Recognition of a bacterial integrase by a nanobody

Target, a bacterial integrase: MKINRFGRAEILTPDQINLLFTEGFVNPRDRALFGVCLYAACRINEACTLAVNDVFGSNGVRGVLVLRSVNTKGKRDTREIQVHPKLKQYLEEYNPNRRKEFLFPGRHGLGHIHKVSADKILRDTCLRLGIEGVSTHSFRRTALTRMSDAGIPLRHIQEISGHRTLAALERYLGVTEKQKQNAISALDF

Starting nanobody, numbered sequentially along the chain: QVKLEESGGGLVQAGGSLRLSCAASGRTLDYLIMGWFRQTPGKERELVAAIVWYLDITHYADSVKGRFTISRDNAKSTVYLQMNSLKPEDTAVYYCAALEMFSRKKYWGPGTQVTVSS

All structures and outcomes here were computed, and none was measured experimentally.

1. Versus the running best, initially the starting nanobody, L29->S + K106->T was predicted to bind far worse. In CDR1, L29 had only grazed target H84, whereas K106 in CDR3 had lain against target F189 and hydrogen-bonded to its backbone. Threonine may have been too short for that role, but the candidate could not be reliably placed on the target.

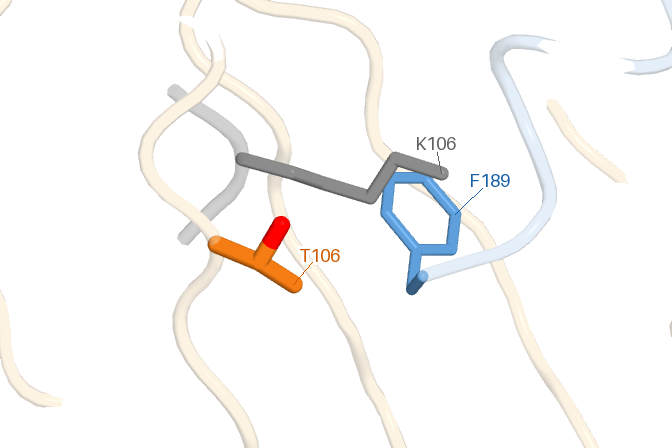
K106->T beside target F189, with the old side chain gray, the new one orange and target residues blue. In every panel, a dashed line is a polar contact in that particular model; the text counts only contacts that most of the models share.

2. With F102->D + R104->Y in CDR3, the binder was predicted to fall far below the running best. F102 had nestled among target I17, L38, Y39, T142 and A143, and R104 had formed a salt bridge with target D149. No dependable complex emerged, plausibly because aspartate is costly to bury in a largely nonpolar pocket and tyrosine cannot form that bridge.

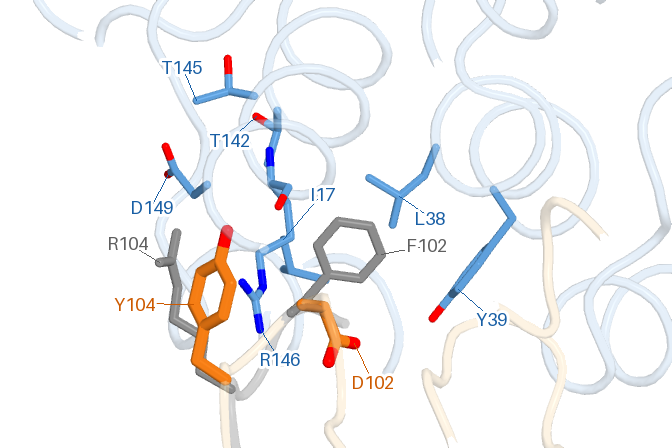
F102->D + R104->Y, overlaid on the earlier pose, near target I17, L38, Y39, R146 and D149.

3. The computed effect of I33->T + R104->Y, relative to the running best, was a large reduction in binding. The binding geometry was left uncertain. I33 in CDR1 had covered target L187 and F189, a hydrophobic surface probably ill suited to threonine. R104->Y had also appeared in the previous candidate, but was never tested alone.

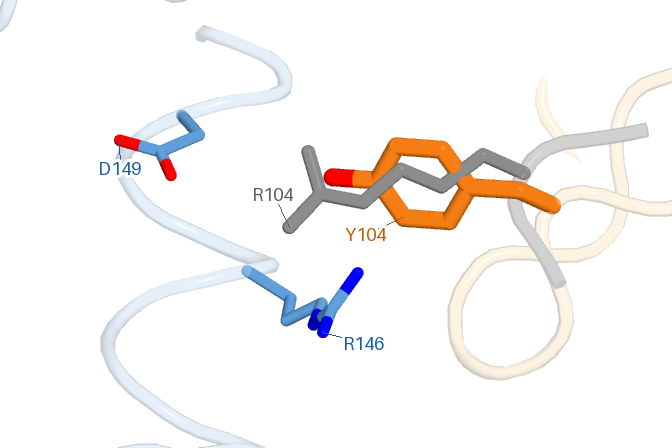
R104->Y beside target R146 and D149.

4. The prediction for L29->E + G35->R was weaker binding than the running best. In place of leucine's marginal contact, E29 formed a salt bridge with target K86 and a backbone hydrogen bond to target Y39. R35, replacing a CDR1 glycine at the edge of target F189, merely brushed target A186. The pose shifted and binder T28 lost target P85, K86 and Q89, which may have outweighed the gains.

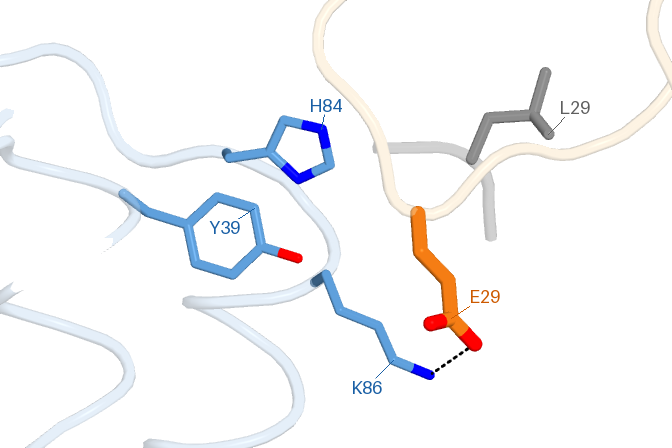
L29->E with target Y39, H84 and K86.

5. I57->L + L99->M gave a binder predicted to be about as tight as the running best. In CDR2, L57 kept the contact with target H156. In CDR3, M99 kept target F189 and added A150, although binder T28 lost its contacts. These conservative hydrophobic exchanges appeared tolerated, but were not carried forward.

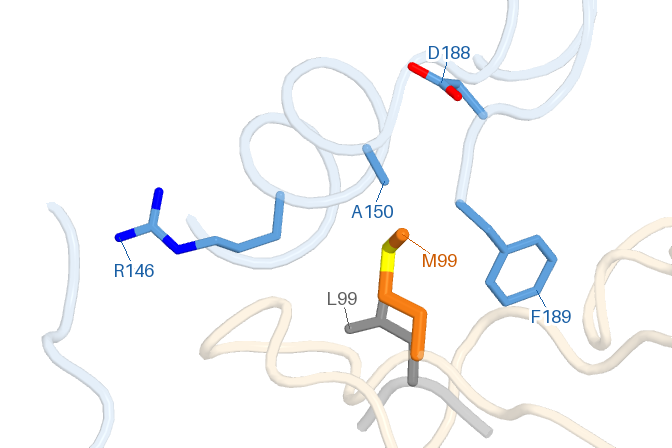
L99->M among target R146, A150, D188 and F189.

6. Versus the running best, Y54->R + A97->L was predicted to bind far worse. Y54 in CDR2 had rested against target Y39, M147 and I160 and hydrogen-bonded to the Y39 backbone, while A97 in CDR3 had met target F189. A charge in nonpolar surroundings or crowding by leucine could have been responsible, but no trustworthy model showed which.

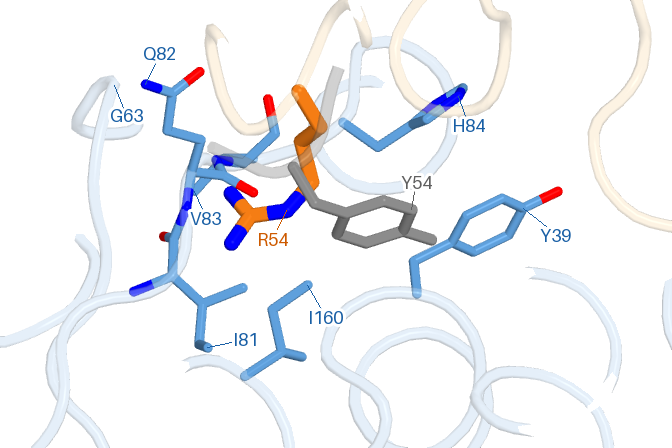
Y54->R, overlaid on the earlier pose, near target Y39, Q82, H84 and I160.

7. With I33->L + S103->K, the binder greatly underperformed the running best in prediction, and its placement was unresolved. Leucine preserved the hydrophobicity that I33 had offered target L187 and F189, and S103 in CDR3 had scarcely reached target P14. The old contacts did not explain so large a loss.

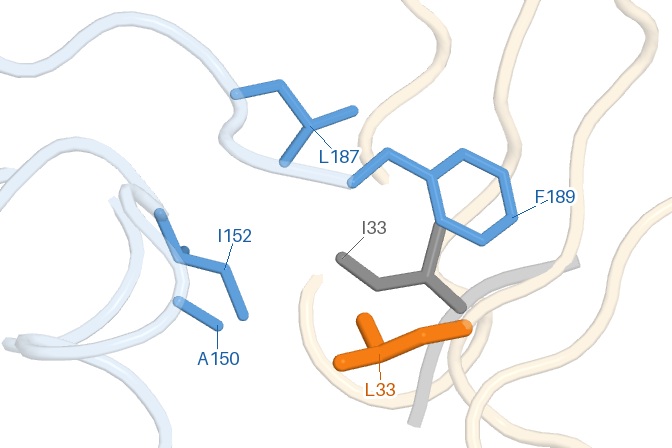
I33->L, overlaid on the earlier pose, near target A150, I152, L187 and F189.

8. The computed effect of Y31->F + L99->S was to improve binding over the running best. F31 in CDR1 kept the backbone hydrogen bond to target H84, which needed no tyrosine hydroxyl. S99 traded leucine's nonpolar bulk at target F189 for a hydrogen bond to target R146, a plausible source of the gain, though neither mutation was isolated. Binder Y54 also left target Y39 and I160 and gained Q82. This candidate became the running best.

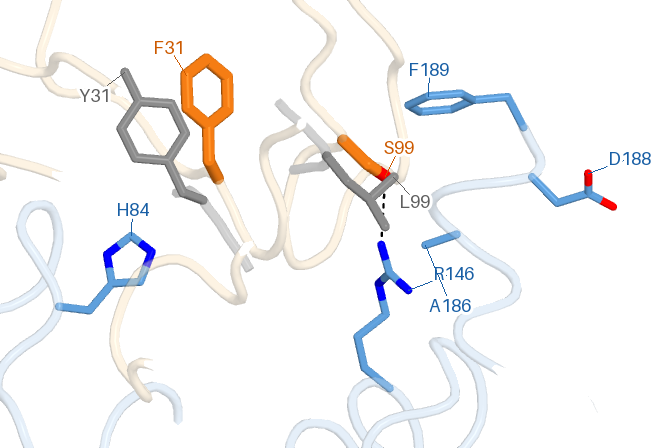
Y31->F + L99->S with target H84, R146 and F189.

9. The prediction was that F31->L + R104->G would weaken binding relative to the running best. L31 lost the backbone hydrogen bond to target H84. Glycine removed R104's like-charge proximity to target R146, but also its packing there and its salt bridge with target D149. Any electrostatic relief seemed too small to offset the losses.

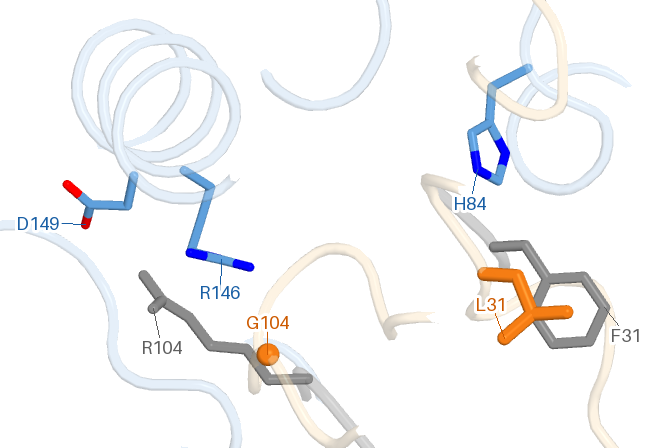
F31->L + R104->G with target H84, R146 and D149.

10. S103->I + K106->F yielded a far looser predicted binder than the running best. I103 made fuller contact with target P14 than serine had, and gained a backbone hydrogen bond to target R146. F106, however, lost lysine's hydrogen bond to target F189, a bond its ring could not donate, and hardly met that residue. The pose shifted, and binder F37 also lost F189.

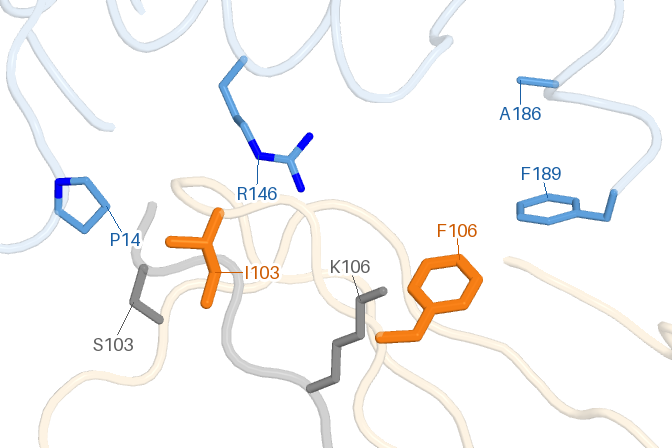
S103->I + K106->F with target P14, R146 and F189.

11. Versus the running best, F31->S + D56->L was predicted to bind far worse, with no credible arrangement of the complex. Leucine could not reproduce the hydrogen bond from D56 in CDR2 to target Q82. F31 had bonded to target H84 through its backbone, so any harm from serine may have been indirect, through loop shape.

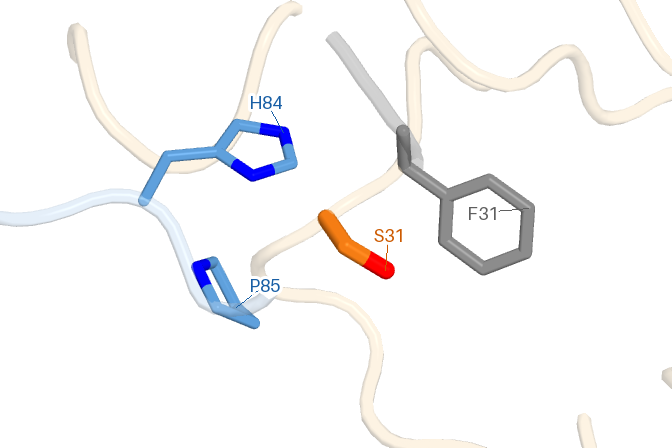
F31->S beside target H84 and P85.

12. With F31->K + V52->M, the binder was expected to trail the running best by a wide margin. Lysine put a positive charge at the position bonded to target H84, near target K86, and methionine lengthened a CDR2 side chain already touching target I152. Repulsion and crowding were both conceivable, but the model was too uncertain to show either.

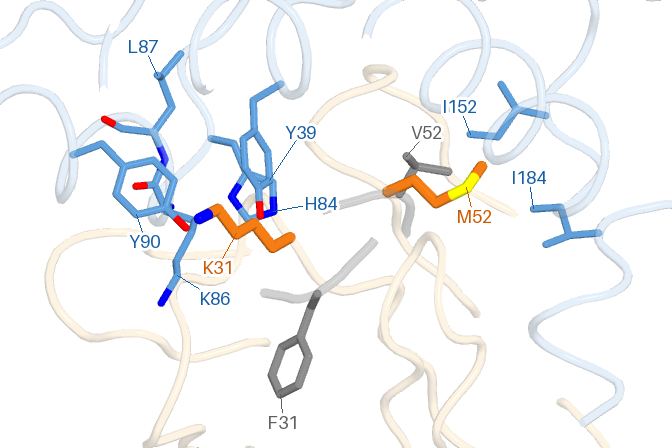
F31->K + V52->M, overlaid on the earlier pose, near target H84, K86 and I152.

13. Relative to the running best, F102->P + K106->R sharply reduced predicted binding and left the docking in doubt. Arginine conserved the charge that K106 had presented to target F189. Proline was the more drastic change, constraining CDR3 and removing the ring from the pocket around target L38 and Y39. As in candidate 2, loss of that ring was a likely but unproven cause.

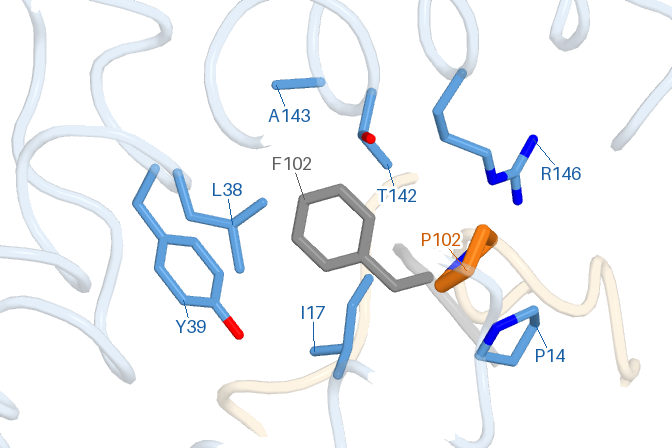
F102->P, overlaid on the earlier pose, near target I17, L38, Y39, T142 and A143.

14. The prediction for H59->Y + A97->V was stronger binding than the running best. H59 in CDR2 had only skimmed target I184, whereas Y59 spread across target P153, H156, A183, I184 and L187 and hydrogen-bonded to H156. Its larger ring and hydroxyl appeared to suit this mostly nonpolar patch with a polar edge. V97 kept alanine's contact with target F189. Both mutations entered the running best.

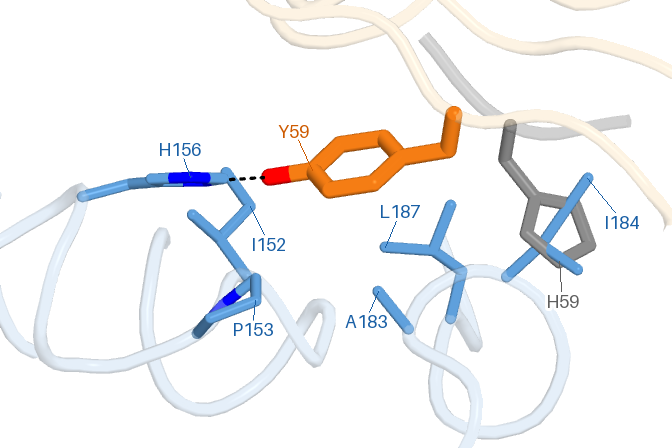
H59->Y among target P153, H156, A183, I184 and L187.

15. D30->I + S99->K produced a much looser predicted binder than the running best. I30 in CDR1 still touched target Y39 but lacked aspartate's hydrogen bond to it. K99 gained target A150 and a salt bridge and hydrogen bond with target D188, while giving up serine's bond to target R146. Binder L55 and D56 also lost their bonds to target Q82, so the new ion pair apparently came at too high a price.

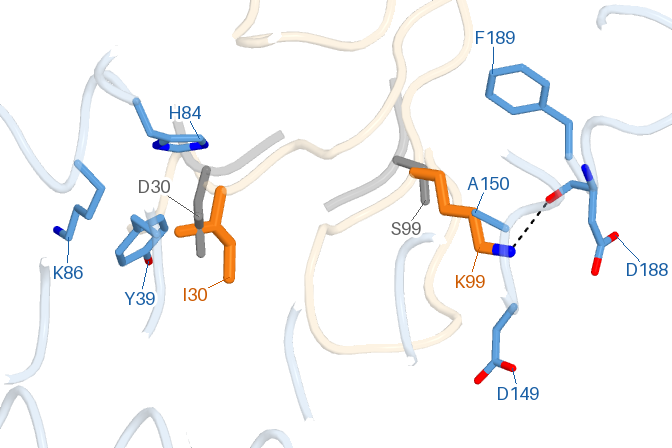
D30->I + S99->K with target Y39, A150, D188 and F189.

16. Versus the running best, L55->S + M101->W was predicted to bind far worse. W101 in CDR3 kept methionine's contacts with target Y39 and R146 and added H84 and M147. In CDR2, however, S55 lost leucine's contact with target I160 and its backbone bond to target Q82, and binder D56 lost Q82 too. The loosened CDR2 may have mattered more than tryptophan's added surface.

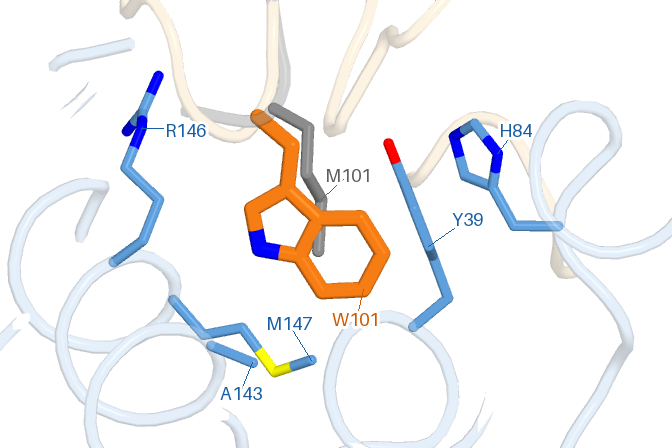
M101->W among target Y39, H84, R146 and M147.

17. With F31->V + D56->K, the binder roughly matched the running best in prediction and was not adopted. V31 kept the backbone hydrogen bond to target H84 and gained contact with target P85. K56 lay against target Q82, although the hydrogen bonds to it from binder positions 55 and 56 disappeared. Neither a ring at 31 nor these bonds therefore seemed indispensable.

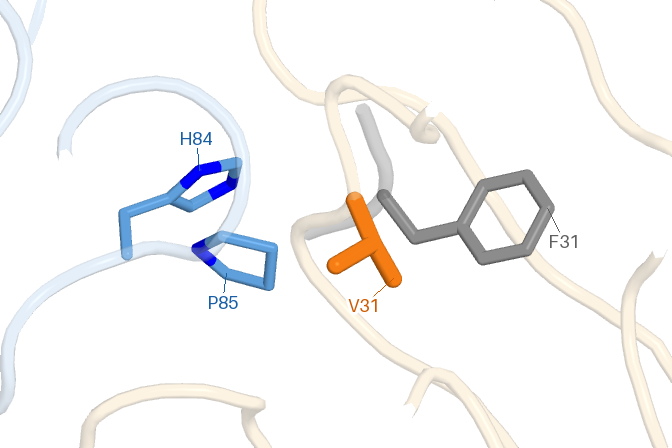
F31->V beside target H84 and P85.

18. The computed effect of L29->D + Y59->H was to reduce binding relative to the running best. Unlike leucine, D29 engaged target K86 through a salt bridge and a backbone hydrogen bond. H59 touched target A186 and L187 and bonded to the S185 backbone, but abandoned P153, H156, A183 and I184. Since V97 remained, this supported tyrosine's role in candidate 14, though D29 may have contributed to the decline.

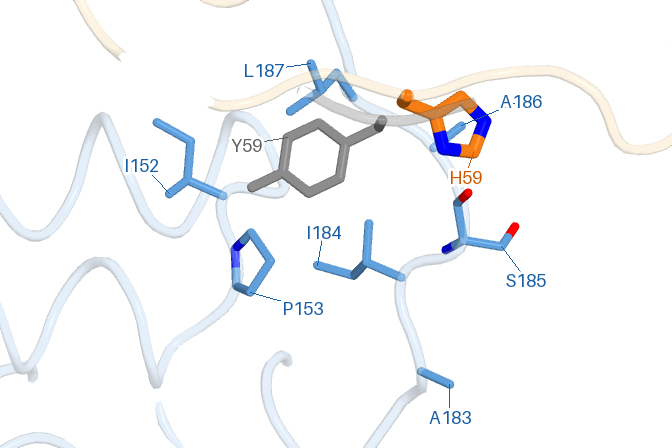
Y59->H among target P153, A183, I184, S185, A186 and L187.

The best design overall was candidate 14, carrying Y31->F + H59->Y + A97->V + L99->S. Its interface was modelled with confidence, and it was predicted to bind far better than the starting nanobody.

Final sequence: QVKLEESGGGLVQAGGSLRLSCAASGRTLDFLIMGWFRQTPGKERELVAAIVWYLDITYYADSVKGRFTISRDNAKSTVYLQMNSLKPEDTAVYYCVASEMFSRKKYWGPGTQVTVSS

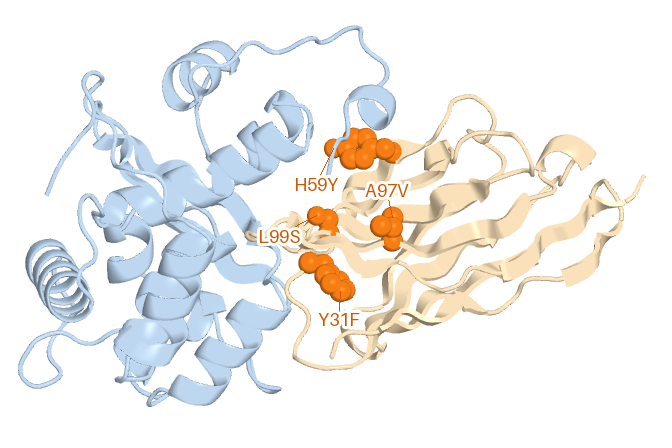
The final complex, with the target pale blue, the binder pale orange and side chains differing from the start as orange spheres.

Because mutations came in pairs, this target's preferences could only be inferred. The predictions favored binder F102 in the pocket around target L38 and Y39, and Y59 across the patch around target H156 and I184. They favored hydrophobic I33, L47 and V97 against target F189, with K106 bonded to its backbone, and L32 and V52 against target I152. Target R146 was well served by a small polar residue at binder position 99, the backbone of E100 and M101, and the long side chain of R104. At binder position 31, phenylalanine or valine preserved the backbone bond to target H84, while binder D30 bonded to target Y39 and L55 covered target I160.

Among the changes to avoid, every tested replacement of binder I33, F102, R104 or K106 accompanied weaker predicted binding, as did serine or lysine at 31. New salt bridges from binder positions 29 and 99 came with poorer predictions and lost contacts elsewhere. The predictions favored additions that fitted the existing pose.